Q: An arginine on a loop, near a helix bearing a glutamate, marks this site on a DNA-binding protein from Bacillota. The binder is an antibody Fv.

Target: MDKRTVFPKGLAQPALRALEGAGLRSLEDLKGISEKDLMALHGIGKRAIETLKAAMEEKGLSFKADS

Starting Fv: VH: QVQLQQSGAELMKPGASVKISCKATGYSFKFSVFEWVKQRPGHGLEWIGEIVPLIGKTNYNEKFKGKATFTADTSSNTAYMQLSSLTSEDSAVYYCARLFYRGDKLKTYWGQGTSVTVSS VL: DIKMTQSPSSMYASLGERVTITCKASQDISNRLSWFQQKPGKSPKTLIYRSDNLADGVPSRFSGSGSGQDYSLTISSLEYEDMGIYYCLQDHKYPFTFGSGTKLEIK

Structure prediction before any mutation:
Amino acid sequence: MDKRTVFPKGLAQPALRALEGAGLRSLEDLKGISEKDLMALHGIGKRAIETLKAAMEEKGLSFKADS
Amino acid sequence: QVQLQQSGAELMKPGASVKISCKATGYSFKFSVFEWVKQRPGHGLEWIGEIVPLIGKTNYNEKFKGKATFTADTSSNTAYMQLSSLTSEDSAVYYCARLFYRGDKLKTYWGQGTSVTVSS
Amino acid sequence: DIKMTQSPSSMYASLGERVTITCKASQDISNRLSWFQQKPGKSPKTLIYRSDNLADGVPSRFSGSGSGQDYSLTISSLEYEDMGIYYCLQDHKYPFTFGSGTKLEIK
């Protein structure tokens, strides 16, 4: 299954590389990370977070609660 | 500087367990993926599995389920692999590897390897 | 499991020659292929990732190409330090799988 079909098309290449480098391969994996930790990844910015939040909400998923 | 230092060689008896450590220095430990690889003479390289410390996810090659167990300790920046119920087939050099992106480049680092010898 | 068929298993080549090593995957791996070099008694060294990206510190005489199921590693002009065993690895689908290796020797 193509990794790109799992993440939304609106993500820039730096964001995709950051997710891949952290071993995050699907929206399901994002249930295990908080927004704070996700923002801490090099290549993840506000726009990427907004795009991922929208994709997560569409599938009924949410990020981990902030610690 | 990013480095991986593995624990030293182990001489083990059949049926025992061994725990190999892979200590990372440098950038953030929890945002890296750690791969484990087995190399027996004449058998090439074999992927055992990986651990994603950030979310606590492990992925095992089915061939090694029940044999290998991965853990990670963020406070010590150390990834571990335990091998249980050792047999002569487990005699090999075991590598850990760490992958992450810095900018647009993939950085990969390999540990120096840990030799495990299982003798009767 | 995706089988990686690597060719040749061993080869001899002369200094300055162009060397090509191939890997064929049993199914499409969408350029999720890496090449490694391993010298005796040493850890593997990453040469190429994602089919055609040169890793930091790797000489420009190394290059990767291919797509789908068919991938190649090329050394444009063989140097003595290039002797060793070369492996490909796919990371498209679990479990990740290596090719069986190519031993490269200078004649």
């Amino acid at each position: 299954m193509d990794k790109r079909t799992v993440f939304p098309k609106g993500l820039a290449q730096p964001a995709l590389r950051a997710l891949e480098g952290a071993g995050l391969r699907s929206l399901e994996d994002l249930k295990g990370i908080s927004e704070k930790d996700l923002m801490a990844l090099h290549g993840i910015g506000k726009r990427a977070i907004e795009t991922l939040k929208a994709a997560m909400e569409e599938k009924g998923l949410s990020f981990k609660a902030d610690s | 500087q990013v480095q991986l230092q593995q624990s030293g060689a182990e001489l083990m008896k059949p049926g025992a367990s061994v725990k190999i450590s892979c200590k990372a220095t440098g950038y953030s430990f929890k945002f890296s993926v750690f791969e484990w690889v087995k190399q027996r003479p004449g058998h090439g390289l074999e992927w055992i599995g990986e651990i994603v410390p950030l979310i606590g996810k492990t992925n095992y090659n089915e061939k090694f389920k029940g044999k290998a167990t991965f853990t990670a300790d963020t406070s010590s920046n150390t990834a571990y692999m335990q091998l249980s119920s050792l047999t002569s087939e487990d005699s090999a050099v075991y590598y850990c590897a760490r992958l992450f992106y810095r900018g647009d480049k993939l950085k990969t680092y390999w540990g120096q390897g840990t030799s495990v010898t299982v003798s009767s | 499991d995706i089988k990686m068929t690597q060719s040749p298993s061993s080869m001899y080549a002369s200094l300055g020659e162009r060397v090509t090593i191939t890997c064929k995957a049993s199914q499409d791996i969408s350029n999720r292929l890496s090449w490694f070099q391993q010298k005796p008694g040493k850890s593997p060294k990453t040469l190429i990732y994602r089919s055609d990206n040169l890793a930091d510190g790797v000489p420009s005489r190394f290059s990767g190409s291919g797509s789908g199921q068919d991938y190649s590693l090329t050394i444009s002009s063989l140097e003595y330090e290039d002797m060793g065993i070369y492996y490909c690895l796919q990371d498209h689908k679990y479990p990740f799988t290596f090719g069986s290796g190519t031993k490269l020797e200078i004649k």

How should I read what follows?

A: Every structure, and every gain, loss or tie, is computed rather than measured. H: and L: mark the antibody's heavy and light chains, each numbered sequentially, and unprefixed residues belong to the target. Each mutant is built on and compared with the incumbent, the best design so far.

Q: How does D to E at position H:104 change binding?

A: Predicted binding stays as is. This CDR-H3 residue only grazes R17 as aspartate. The longer glutamate rests against it but forms no salt bridge, and the starting design remains the incumbent.

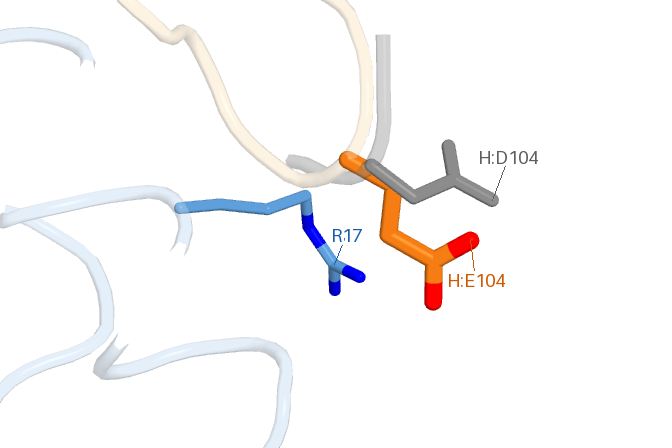
D to E at H:104 beside R17, with the old side chain gray, the new one orange and target residues blue. The close-ups each come from a single predicted structure, whose polar contacts are dashed; the text counts only contacts that most of the models share.

Q: Does S to L at position H:32 give the target a stronger partner?

A: No, an equivalent one in the model. Neither side chain makes lasting contact from this CDR-H1 position, and neighboring H:F31 loses A40 at no apparent cost. The incumbent stays.

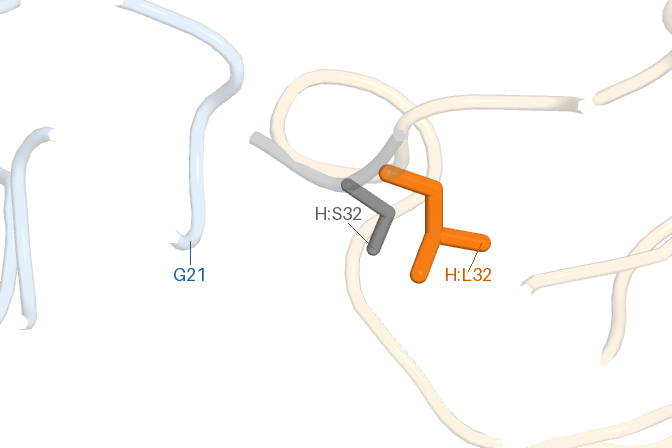
S to L at H:32, shown with G21.

Q: Does pairing L to V at position H:99 with Y to F at position H:101 lose or gain affinity?

A: Neither is predicted, so the pair is set aside. In CDR-H3, H:99 merely brushes G21 either way. The H:101 ring keeps R17 but leaves G21, suggesting that its hydroxyl contributes little.

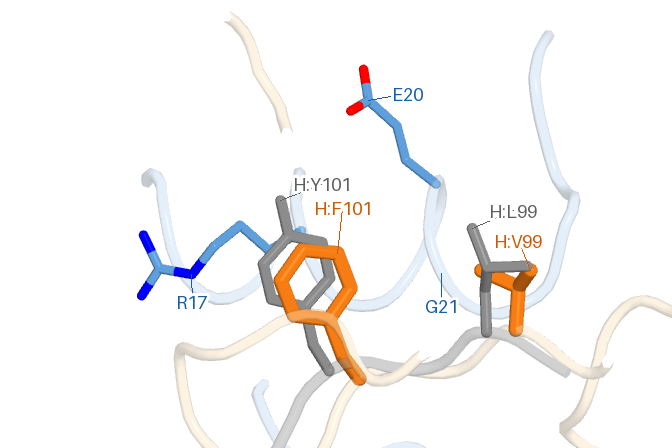
L to V at H:99 and Y to F at H:101, with R17, E20 and G21.

Q: Would Y to F at position H:27 loosen the grip?

A: No, the computed grip stays the same. This CDR-H1 residue gives up a faint touch on H42, and H:F31 loses A40. Both contacts appear dispensable, and the incumbent holds.

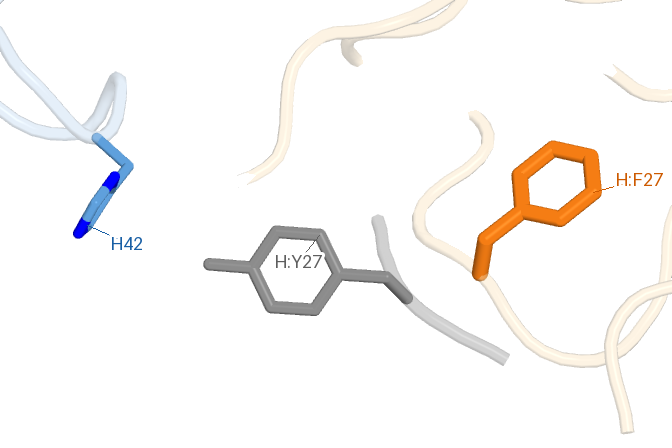
Y to F at H:27, shown with H42.

Q: Is binding impaired by L to E at position H:54?

A: Yes, it is predicted to be impaired. The CDR-H2 leucine lies against I33, whereas the glutamate mutant has no reliable pose. Its contacts are therefore uncertain, but a negative charge plausibly fits poorly on a hydrophobic patch near D37. Leucine stays.

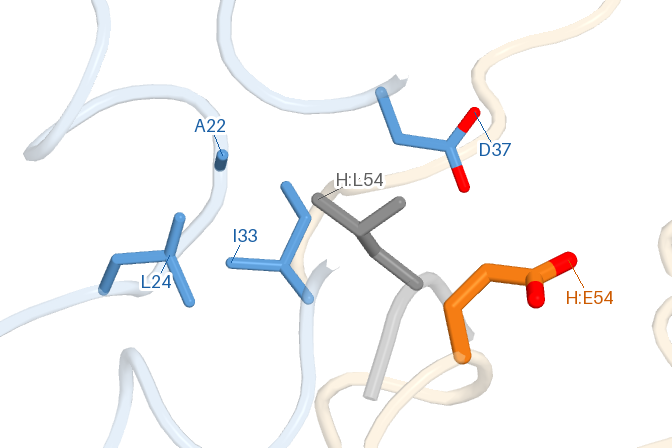
L to E at H:54, with A22, L24, I33 and D37.

Q: How would R to D at position L:32 change the interaction?

A: It likely wouldn't change its modelled strength, although the contacts shift. This CDR-L1 arginine pairs with E20 while sitting near the like-charged R25. Aspartate pairs with R4 instead, L:R50 also loses E20, and L:D91, L:H92 and L:Y94 engage K3. The exchange seems to balance out, leaving the incumbent in place.

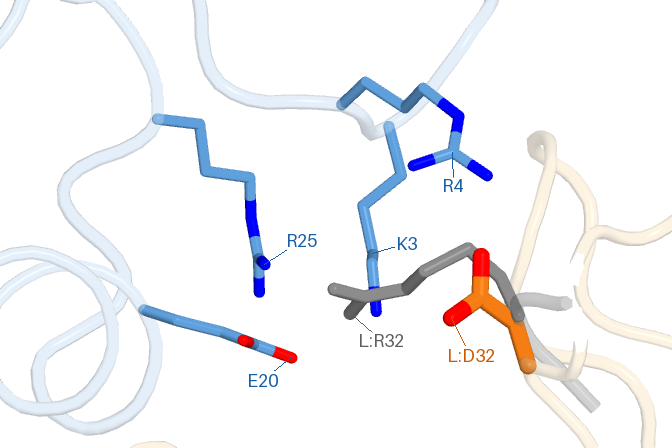
R to D at L:32, with K3, R4, E20 and R25.

Q: What does D to M at position L:91 do to binding?

A: It boosts predicted binding. The CDR-L3 aspartate sits close to E20, acid against acid. Methionine removes that charge and hydrogen-bonds to R25 through its backbone, while L:R32 no longer crowds R25. Relief of repulsion is the likely benefit, and this mutant becomes the incumbent.

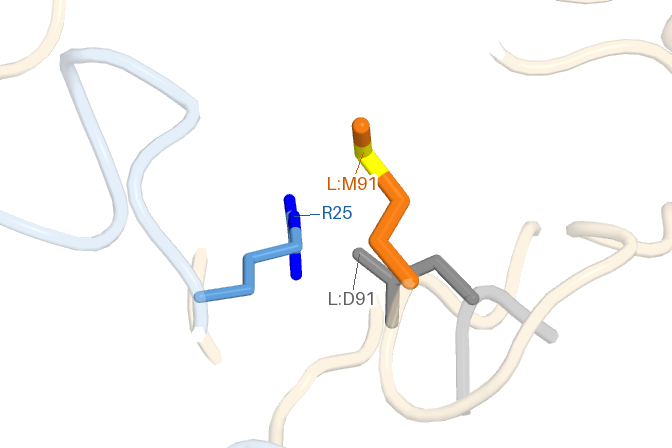
D to M at L:91, shown with R25.

Q: Does L to Y at position H:54, with Y to T at position H:101, make a stronger partner?

A: Yes, a stronger one by prediction, and both are carried forward. Tyrosine keeps leucine's contact with I33, adds A22 and hydrogen-bonds to the A22 backbone. Threonine gives up the old ring's hold on R17 and G21. H:F31 gains I33 as H:I55 leaves it, while the L:R50 salt bridge to E20 and the L:Y94 hydrogen bond to R25 disappear. H:Y54 looks useful, but neither substitution can be credited alone.

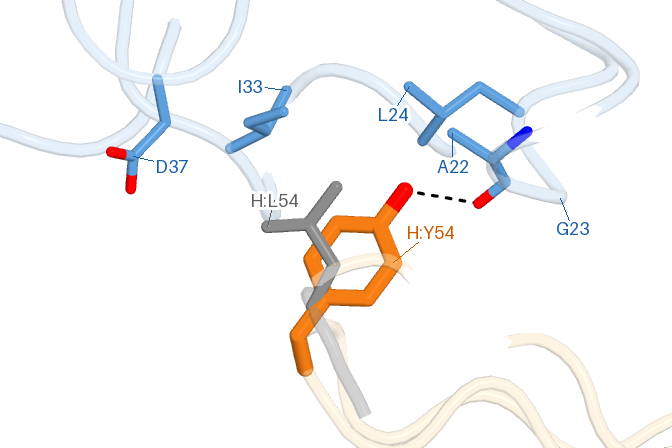
L to Y at H:54, with A22, G23, L24, I33 and D37.

Q: Does F to P at position H:100 lose or gain affinity?

A: It loses a great deal of predicted affinity and is discarded. The CDR-H3 phenylalanine covers G21, whose lack of a side chain lets a ring lie close to the backbone. Proline loses that contact and may distort the loop. A new contact between H:R102 and R17 does not compensate.

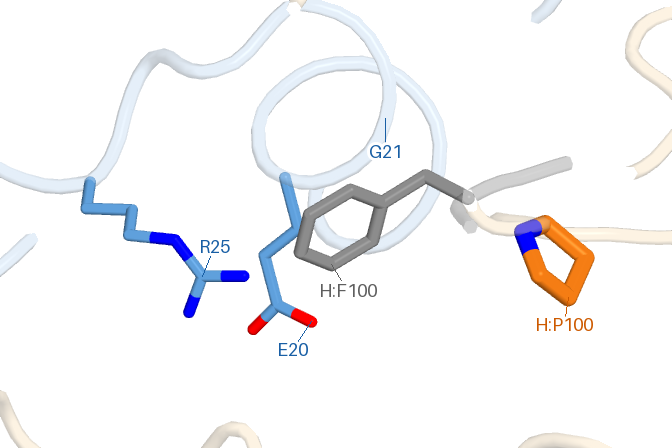
F to P at H:100, with E20, G21 and R25.

Q: Would R to L at position H:102 loosen the grip?

A: No, the grip is expected to tighten. From this CDR-H3 position arginine rests only on G21, while leucine also reaches A18 and L41. That nonpolar surface probably suits a hydrocarbon side chain better than a charged one. This is the new incumbent.

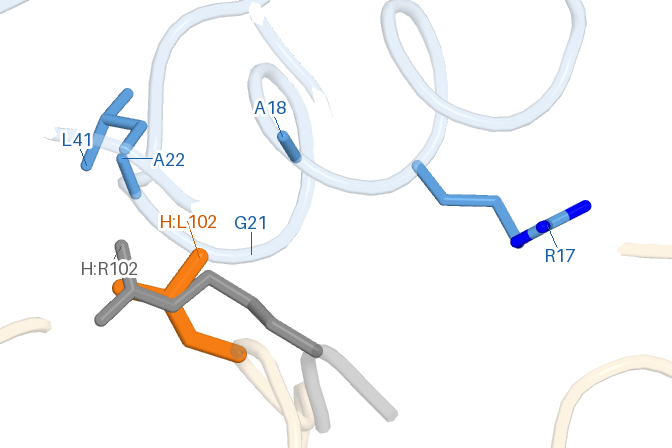
R to L at H:102, with R17, A18, G21, A22 and L41.

Q: Is binding impaired by G to D at position H:103?

A: Yes, the model finds it impaired, so glycine stays. Glycine just skims H42, and aspartate finds no stable partner. The contacts hardly explain the loss, though CDR-H3 may need glycine's flexibility here.

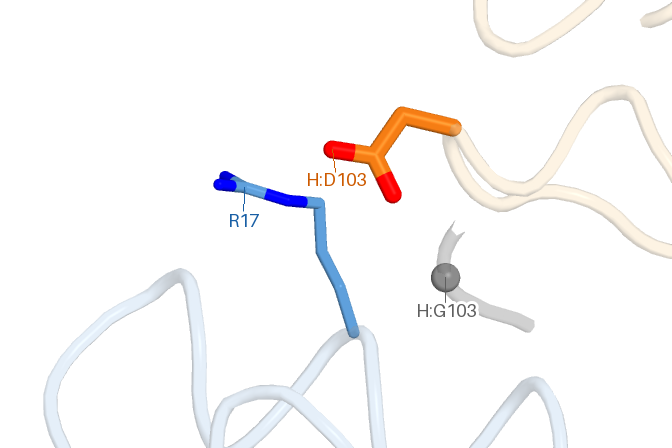
G to D at H:103, with R17 drawn and the old binder laid onto the new pose.

Q: How would F to I at position H:31, with G to L at position H:103, change the interaction?

A: It would weaken it, according to the prediction. In CDR-H1, phenylalanine spans I33, D37 and L41, whereas isoleucine keeps only L41 and adds A22. H:L103 settles against H42, and H:F100 gains R25. The lost ring, the lost glycine or both could be responsible, and neither substitution is kept.

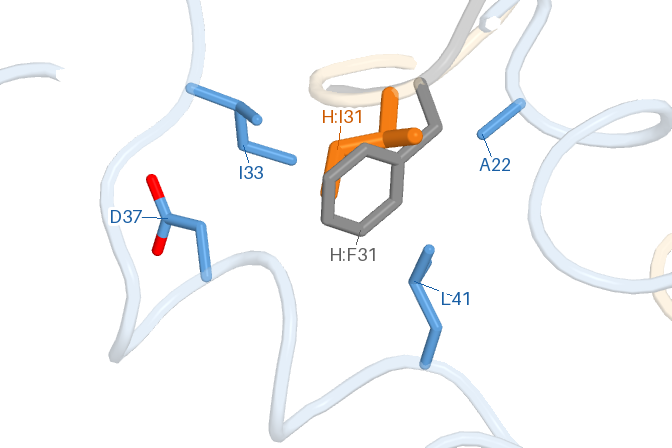
F to I at H:31, with A22, I33, D37 and L41.

Q: How does F to W at position H:31 change binding?

A: It leaves computed binding as is. Tryptophan retains I33 and L41 and trades D37 for A22, while H:Y54 loses I33. The larger ring seems only to redistribute the packing, so phenylalanine remains.

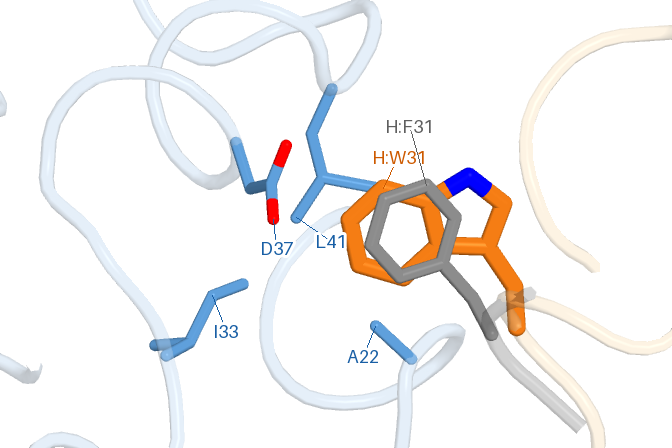
F to W at H:31, with A22, I33, D37 and L41.

Q: Does T to K at position H:101 make a stronger partner?

A: No, an equivalent one is predicted. Both side chains sit at the fringe of R17 and G21, and H:F100 picks up E20 without evident benefit. The position appears tolerant, and threonine stays.

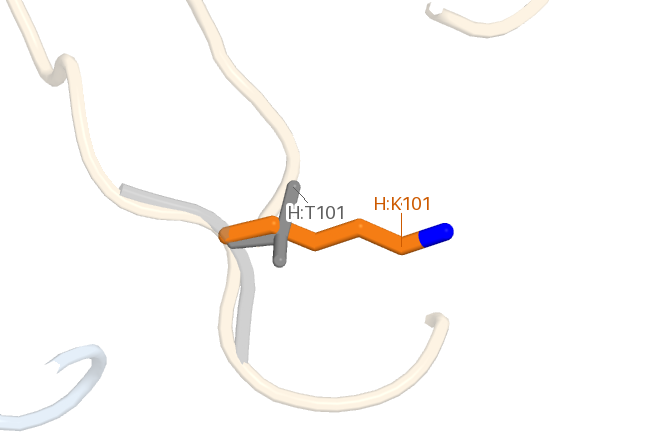
T to K at H:101, with no target residue near enough to be drawn.

Q: Does K to Y at position H:57 lose or gain affinity?

A: Predicted affinity falls sharply. The CDR-H2 lysine lies along D29, forms a salt bridge with it and hydrogen-bonds to the G23 backbone. Tyrosine loses all this and leans on R4. R25 gains a salt bridge from H:E50 and a hydrogen bond from L:Y94, but loses L:H92 and L:F96. The lysine is probably an anchor, and it stays.

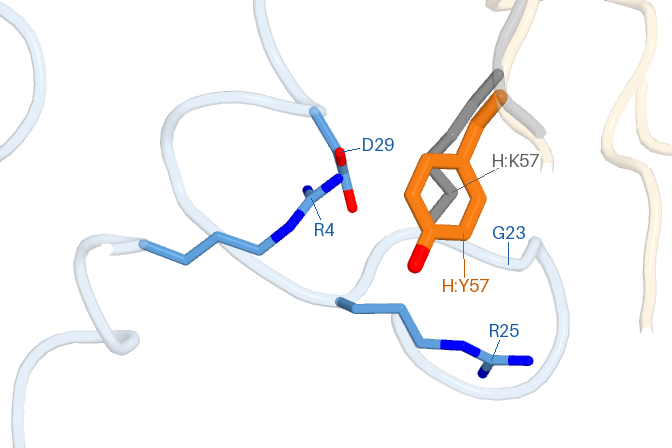
K to Y at H:57, with R4, G23, R25 and D29.

Q: Which design comes out best?

A: The one with D to M at L:91, L to Y at H:54, Y to T at H:101 and R to L at H:102. It is predicted to bind far better than the start, with a confidently modelled interface.

Final Fv: VH: QVQLQQSGAELMKPGASVKISCKATGYSFKFSVFEWVKQRPGHGLEWIGEIVPYIGKTNYNEKFKGKATFTADTSSNTAYMQLSSLTSEDSAVYYCARLFTLGDKLKTYWGQGTSVTVSS VL: DIKMTQSPSSMYASLGERVTITCKASQDISNRLSWFQQKPGKSPKTLIYRSDNLADGVPSRFSGSGSGQDYSLTISSLEYEDMGIYYCLQMHKYPFTFGSGTKLEIK

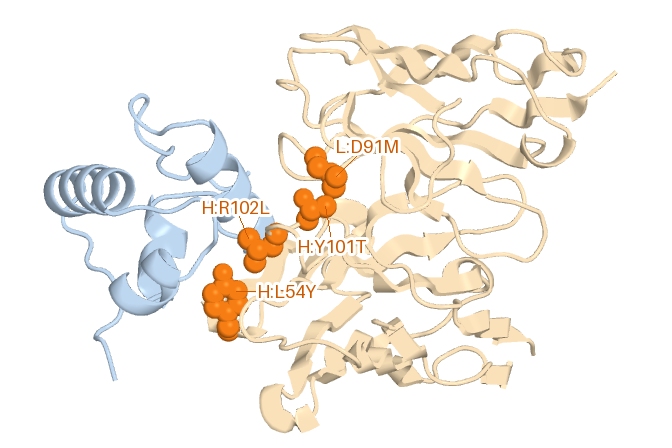
The final complex, with the target pale blue, the binder pale orange and side chains that differ from the start as orange spheres.

Q: What does this target want from a binder?

A: The predictions favor hydrophobic cover over A18, G21, A22, I33 and L41, from aromatics at H:31 and H:100, leucine at H:102 and tyrosine at H:54, which also bonds to the target backbone. Around that patch, positive residues meet the target's acids: H:K57 with D29, H:K30 with D37 and the more replaceable L:R32 with E20. CDR-L3 cradles R25 with L:H92, L:Y94 and L:F96, and does better with neutral methionine at L:91.

They also favor keeping glycine at H:103, while H:27, H:32, H:101 and H:104 seem tolerant of the substitutions tried. They disfavor acids at H:54, H:103 and L:91, and above all proline in place of H:F100 or tyrosine in place of H:K57.